The surface covered by this binder lay across helices and adjoining loops of L-2-amino-thiazoline-4-carboxylic acid hydrolase from a Clostridiaceae bacterium. It offered a patch of aromatic and other nonpolar side chains, bordered by charged residues and exposed backbone. All structures and outcomes here were computed, so each verdict came from a prediction and not an experiment.

Target sequence: MGNDFLKIWFEGFDRTIREMNPEARSAFFRPCAKACSDSYPAKIFVEAYADSTDRDDFLKKIPERMEGVAIEKNDDGSVAFEFPECYCELYRQGYVTAPELCECSRLSLIDNFEAAMGPGCVEVELIRSILGGADTCRLLVRFLRG

Starting minibinder, 75 residues: MSKAERARRLAREELDRLVRAAGFDLDDPVVQQGYEDAEHRAELVANYKPGEEAIERSARNIALFEFSEIARALN

Structure prediction before any mutation:
């Protein structure tokens, strides 16, 4: 029942996430996103934060330590994370093609920032994704200060 | 004293020096939130198990980071 079963199962998964209501989809992906964050990216963010003396210094260190990401600062203080490839393993191994998978990535980036800067520190918006037909994946991060 | 507790104390003490030296109002809600944020973040950083020298360096960096956020908010 090896890889053929996984392909069949993930065809159901792919269809299911496409048809989920957005709030249900976010709730469904939240533990998945946390697990992805905990696997290695949260440590990168925490260590970069611990080596930084301000927000600009922190943001500079992220792409130095996380391969493939570019960060652009906007005039309003928000930052864009630009990825030239989709690094989601479910996509890379050919199991999932639904653009809705990118909600997991959006939540996981929130989790990375929260691991370093604390709960409620950012909002993240998915601007475009390779799964959605774009040339890159781009997420917009807005810093919240309570 | 645990590693996390030591980290929290060092970060708060260093931020307090910066806040007092800058003349910010200690009763300002932004300043008080900064103290809480520094302690919380120091605890989070300590949970990723830096070495003892890293704890002291991290506490200082966190205090500077949170001080810069206070200054941005109040200026």
């Amino acid at each position: 029942m090896g890889n053929d079963f996984l392909k069949i199962w993930f065809e159901g998964f792919d269809r299911t996430i496409r048809e989920m209501n957005p709030e249900a989809r976010s709730a469904f992906f939240r533990p998945c996103a946390k697990a992805c964050s905990d696997s290695y990216p949260a440590k990168i963010f925490v260590e970069a934060y611990a080596d930084s003396t301000d927000r600009d210094d922190f943001l500079k260190k992220i792409p130095e330590r996380m391969e493939g990401v570019a960060i652009e600062k906007n005039d309003d203080g928000s930052v864009a994370f630009e990825f030239p490839e989709c690094y989601c393993e479910l996509y890379r191994q050919g199991y999932v093609t639904a653009p809705e998978l990118c909600e997991c990535s959006r939540l996981s980036l929130i989790d990375n920032f929260e691991a370093a800067m604390g709960p409620g520190c950012v909002e993240v918006e998915l601007i475009r994704s390779i799964l959605g037909g774009a040339d890159t994946c781009r997420l917009l991060v807005r810093f919240l200060r309570g | 004293m645990s590693k996390a507790e030591r980290a929290r104390r060092l970060a708060r003490e260093e931020l307090d020096r910066l806040v007092r030296a800058a003349g910010f109002d200690l009763d300002d809600p932004v300043v008080q939130q900064g103290y809480e944020d520094a302690e919380h973040r120091a605890e989070l950083v300590a949970n990723y198990k830096p070495g003892e020298e890293a704890i002291e360096r991290s506490a200082r960096n966190i205090a500077l980071f949170e001080f810069s956020e206070i200054a941005r908010a109040l200026n």

Each step made one swap in the running best. The first, p.Arg41Val, changed an arginine in the binder's second helix that lay against target Tyr49 and Met117, hydrogen-bonded to the Met117 backbone and sat near the positive Arg145. Carrying this swap, the binder was probably no different from the running best, and arginine stayed. Valine met target Tyr49 and Ala116. Relief from charge repulsion may have offset the lost hydrogen bond.

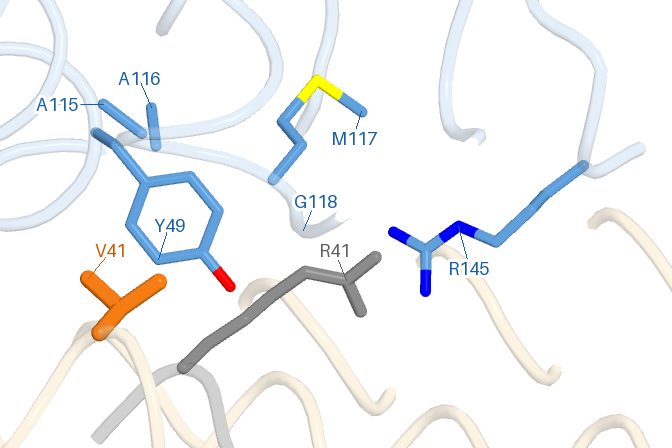
The p.Arg41Val swap, with the old side chain gray, the new one orange and target residues, including Tyr49, Met117 and Arg145, blue. The close-ups each come from a single predicted structure, whose polar contacts are dashed; only those that persist from model to model count as bonds in the text.

Next, p.Leu64Tyr replaced a third-helix leucine resting on target Thr53. The model suggested that this left affinity higher than before, and the swap was kept. Tyrosine still covered Thr53, perhaps more fully with its broad ring. Elsewhere, binder Arg41 gained a hydrogen bond to the target's Ala115 backbone, and binder Arg72 reached target Gly146.

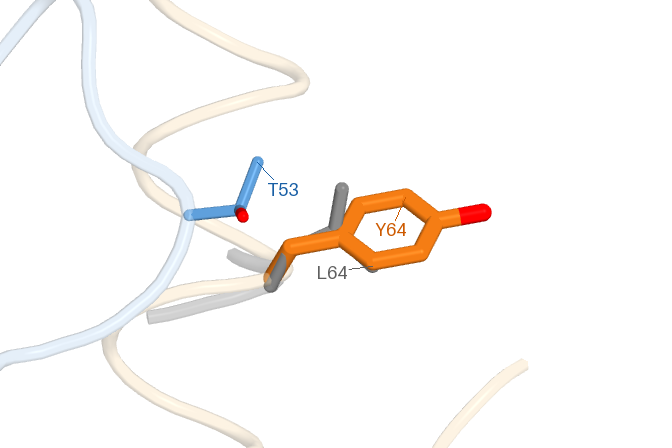
The p.Leu64Tyr swap beside target Thr53.

The neighboring phenylalanine, changed by p.Phe65Leu, nestled among target Tyr49, Ser52, Thr53, Asp54, Arg55, Phe58 and Met117, its backbone hydrogen-bonded to that of Thr53. With leucine, the design was likely a far poorer binder than the running best. It could not be placed reliably on the target, suggesting that a smaller, nonaromatic side chain filled this pocket inadequately.

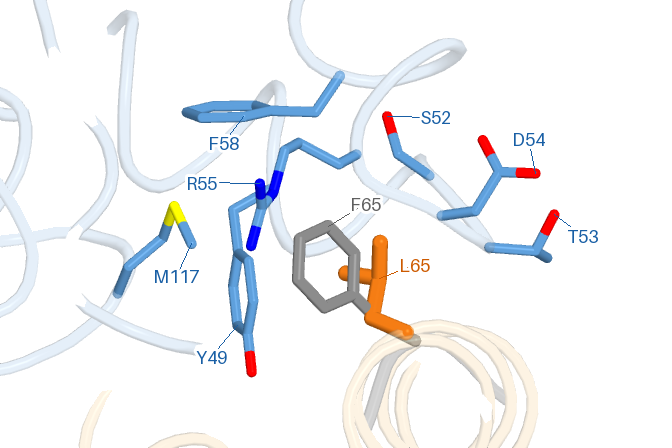
The p.Phe65Leu variant laid onto the earlier pose, with target Tyr49, Phe58 and Met117.

In the second helix, p.Asp37Pro replaced an aspartate that formed a salt bridge with target Arg145. Relative to the running best, predicted binding deteriorated sharply. Proline kept no consistent contact with the target. The lost charge pair and proline's tendency to disrupt helices could both have contributed.

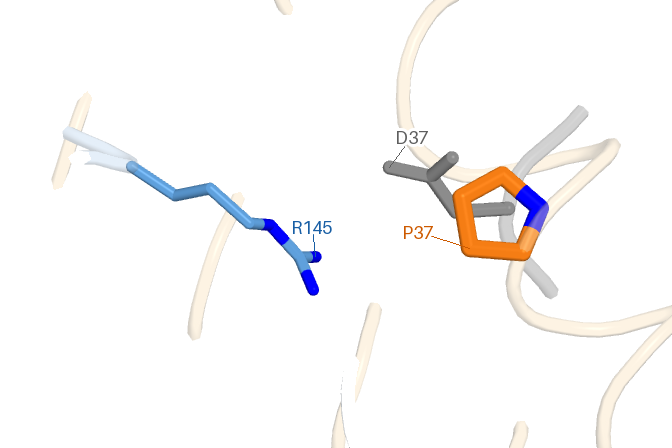
The p.Asp37Pro swap with target Arg145.

The swap p.Lys49Arg altered a binder loop residue that only grazed target Ala50 and Asp51. It yielded a tighter binder in the prediction and was carried forward. Arginine settled against Ala50 and formed a salt bridge with Asp51, probably helped by its longer reach and broad charged end. Binder Arg41 also gained contact with target Gly118.

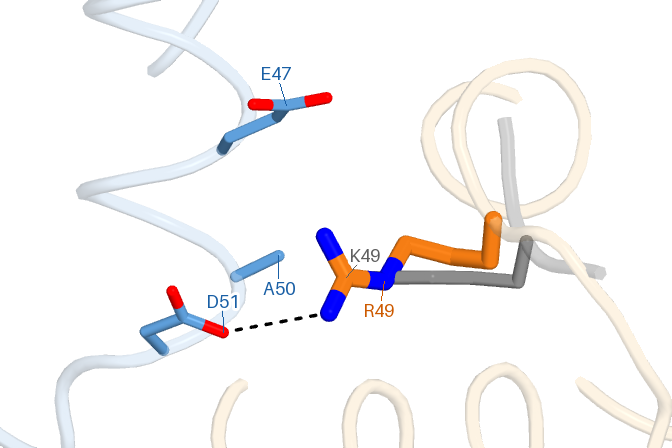
The p.Lys49Arg swap with target Glu47, Ala50 and Asp51.

Then came p.Leu44Val, at a second-helix position with no lasting target contact. This swap raised predicted affinity greatly and joined the running best. Valine merely brushed target Ala115, too little to explain the gain. It may have adjusted how the helices sat: binder Glu69 gained a salt bridge with target Arg145, and binder Arg49 reached target Glu47, though it also approached the target's like-charged Arg65.

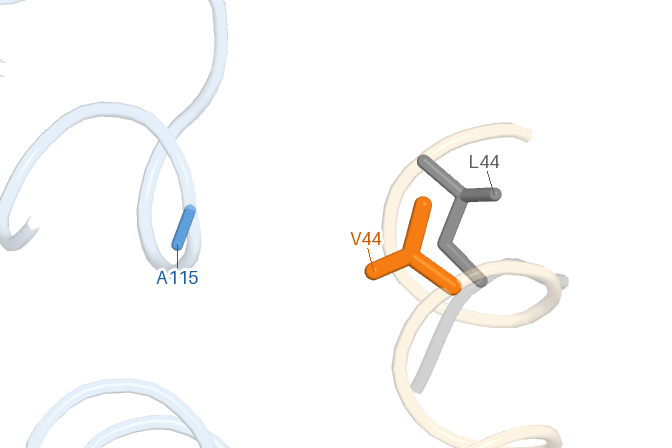
The p.Leu44Val swap with target Ala115.

Near the end of the third helix, p.Ala73Ser changed an alanine lying against target Gly146. Carrying serine, the binder was probably about as strong as the running best, so alanine remained. Serine made the same contact, its hydroxyl apparently adding little.

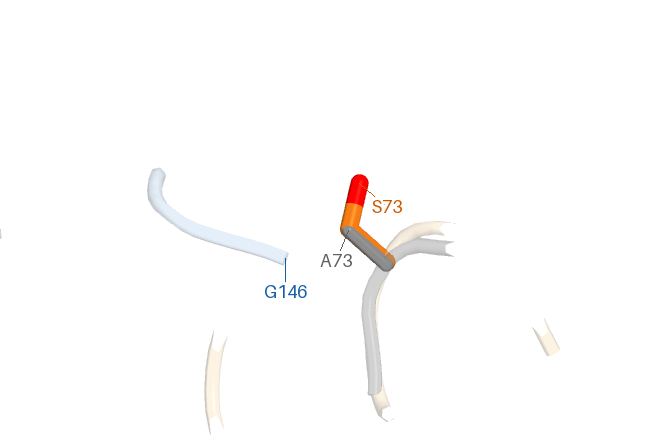
The p.Ala73Ser swap with target Gly146.

At the same alanine beside target Gly146, p.Ala73Glu introduced a longer, acidic side chain. The model suggested that affinity stayed about where it was, and alanine was again retained. Glutamate only skimmed Gly146, while binder Ser68 lost target Asp54 and binder Glu69 lost its bridge to target Arg145. Those contacts seemed dispensable in this variant.

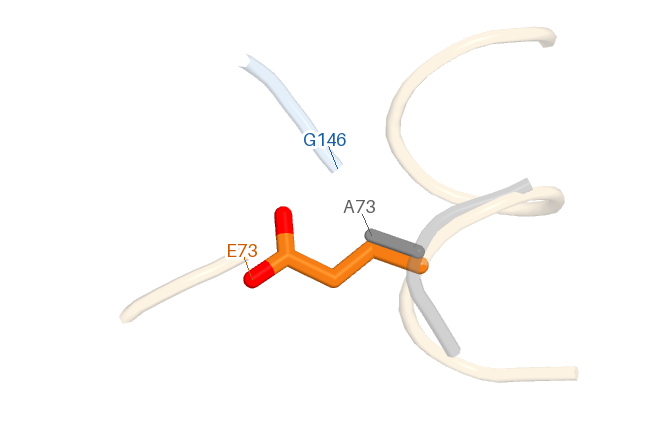
The p.Ala73Glu swap with target Gly146.

With p.Phe65Tyr, a hydroxyl was added to the ring seated among target Tyr49, Phe58 and Met117. The result was likely a much poorer binder than the running best. No dependable bound arrangement emerged. Since leucine had also fared badly, the pocket appeared to need a particular shape, perhaps with no room or hydrogen-bond partner for a hydroxyl.

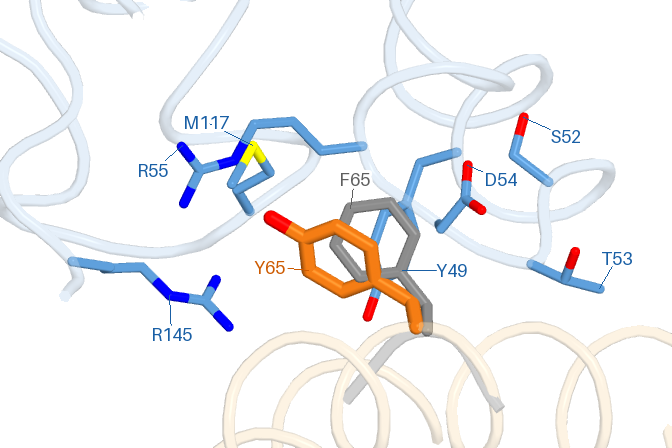
The p.Phe65Tyr variant laid onto the earlier pose, with target Tyr49, Arg55 and Met117.

Back in the binder's loop, p.Arg49His replaced the arginine that touched target Glu47 and paired with Asp51. Against the running best, computed binding deteriorated. Histidine made only a glancing contact with target Ala50. Shorter and mostly uncharged, it presumably could not supply the salt bridge, which lysine had also failed to make.

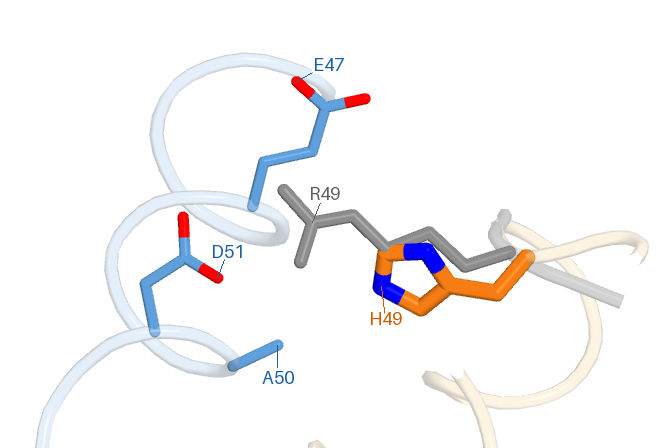
The p.Arg49His swap with target Glu47, Ala50 and Asp51.

The swap p.Asn61Lys changed a third-helix asparagine that lay against target Ala50 and hydrogen-bonded to its backbone. It was predicted to yield a far looser binder. Lysine bonded instead to the target's Asp51 backbone and touched Thr53. One hydrogen bond apparently could not stand in for another, possibly because the compact asparagine better fitted this close approach.

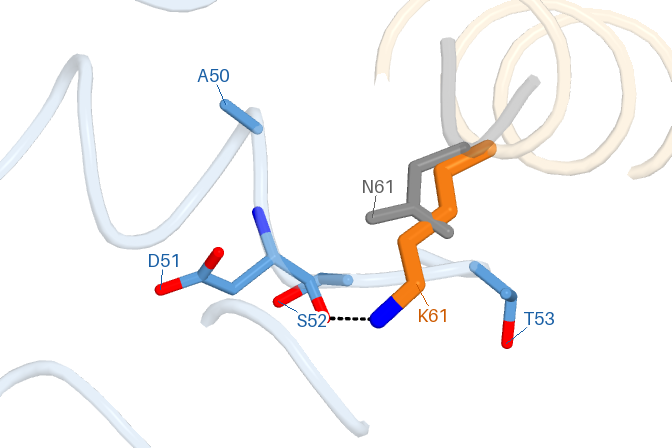
The p.Asn61Lys swap with target Ala50, Asp51 and Thr53.

In p.Phe65Val, a short, branched side chain replaced the ring that reached target Tyr49, Phe58 and Met117. This lowered modelled affinity steeply. The binder's placement became uncertain, consistent with valine leaving much of the pocket empty.

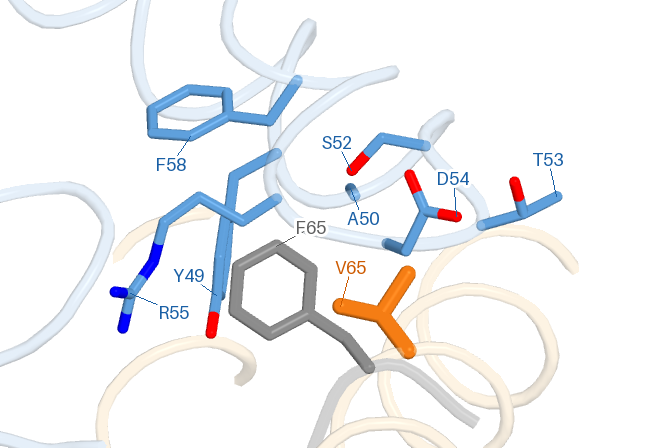
The p.Phe65Val swap with target Tyr49, Thr53 and Phe58.

One helical turn along, p.Glu69Ala removed a glutamate bridging target Arg55 and Arg145. Carrying alanine, the binder was probably weaker than the running best. Alanine touched target Gly146, and binder Arg72 hydrogen-bonded to that residue's backbone, but these additions seemingly did not repay the lost salt bridges.

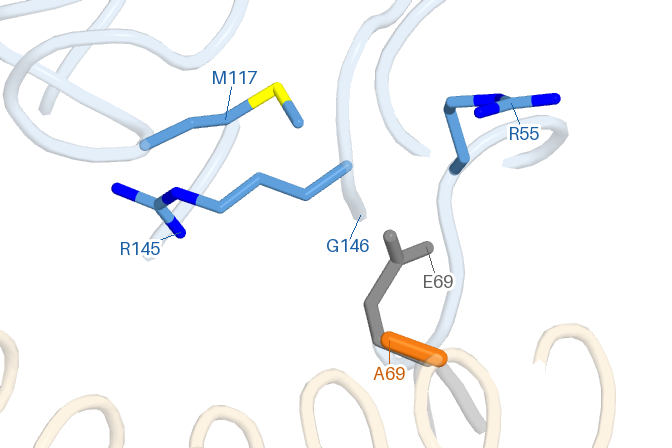
The p.Glu69Ala swap with target Arg55, Arg145 and Gly146.

Also in the third helix, p.Glu66Ile replaced a glutamate that hydrogen-bonded to target Tyr49 and paired with Arg145. The model suggested that affinity ended lower than before. Isoleucine only grazed Tyr49, and binder Glu69 lost its own bridge to Arg145. A nonpolar side chain probably left these polar partners unsatisfied.

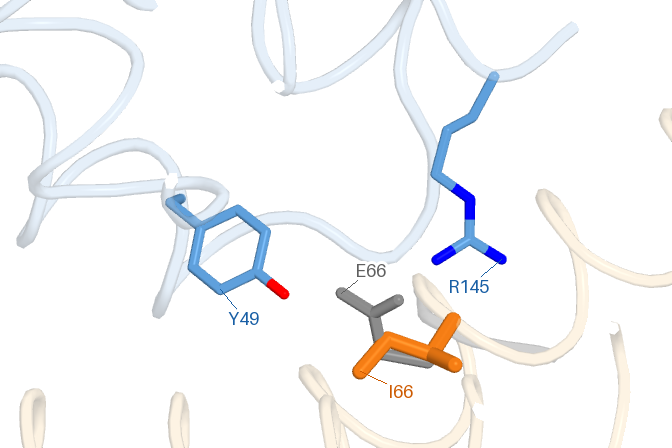
The p.Glu66Ile swap with target Tyr49 and Arg145.

The swap p.Glu66Arg reversed the charge of that same partner of target Tyr49 and Arg145. This was likely a far poorer binder than the running best. Arginine made faint contact with target Tyr49 and Met117. Like isoleucine it gave up glutamate's bonds, and its positive charge near Arg145 may explain the larger penalty.

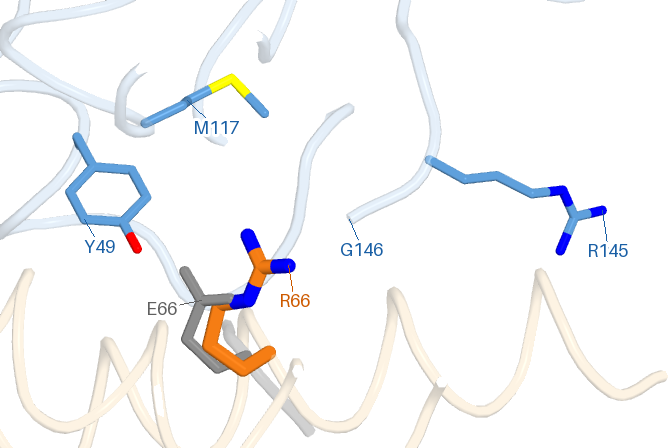
The p.Glu66Arg swap with target Tyr49, Met117 and Arg145.

With p.Phe65Glu, an acid replaced the ring held among target Tyr49, Arg55, Phe58 and Met117. Relative to the running best, expected binding deteriorated severely. The model found no trustworthy placement. Losing the ring and burying a charge were probably both costly, even with Arg55 nearby.

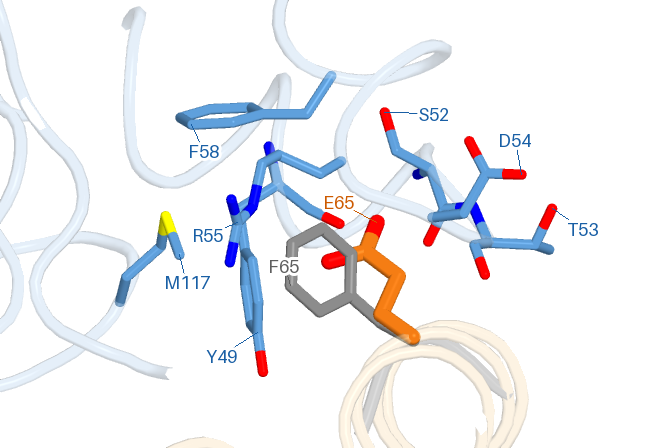
The p.Phe65Glu variant laid onto the earlier pose, with target Tyr49, Arg55, Phe58 and Met117.

The overall best design carried p.Leu44Val/p.Lys49Arg/p.Leu64Tyr. It was predicted to bind far better than the start, with a confidently modelled interface.

Final sequence: MSKAERARRLAREELDRLVRAAGFDLDDPVVQQGYEDAEHRAEVVANYRPGEEAIERSARNIAYFEFSEIARALN

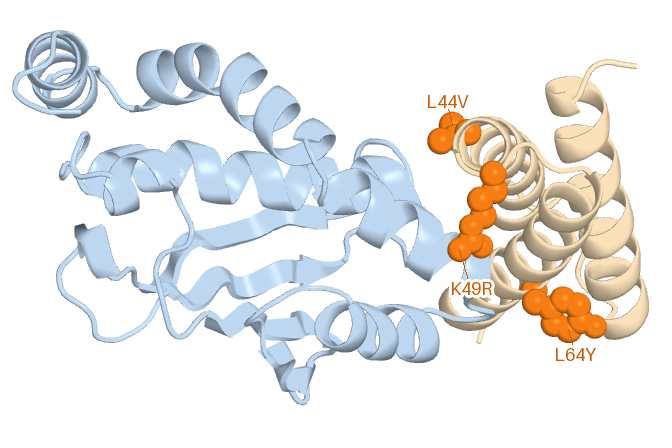
The final complex, with the target pale blue, the binder pale orange and side chains differing from the start as orange spheres.

The predictions favored a binder anchored by Phe65 among target Tyr49, Phe58 and Met117, where smaller, hydroxylated and acidic replacements all fared much worse. Around that anchor they favored a compact Asn61 at the target's Ala50 backbone, acidic Glu66 and Glu69 facing target Tyr49, Arg55 and Arg145, and a long, positive Arg49 reaching target Asp51. Tyrosine was preferred to leucine at binder position 64, over target Thr53, as was the smaller valine at position 44, for less clear reasons. Binder positions 41 and 73 tolerated the swaps tried. The changes to avoid were altering Phe65, putting proline at 37 or lysine at 61, shortening Arg49 to histidine, and removing or reversing the negative charges facing the target's arginines.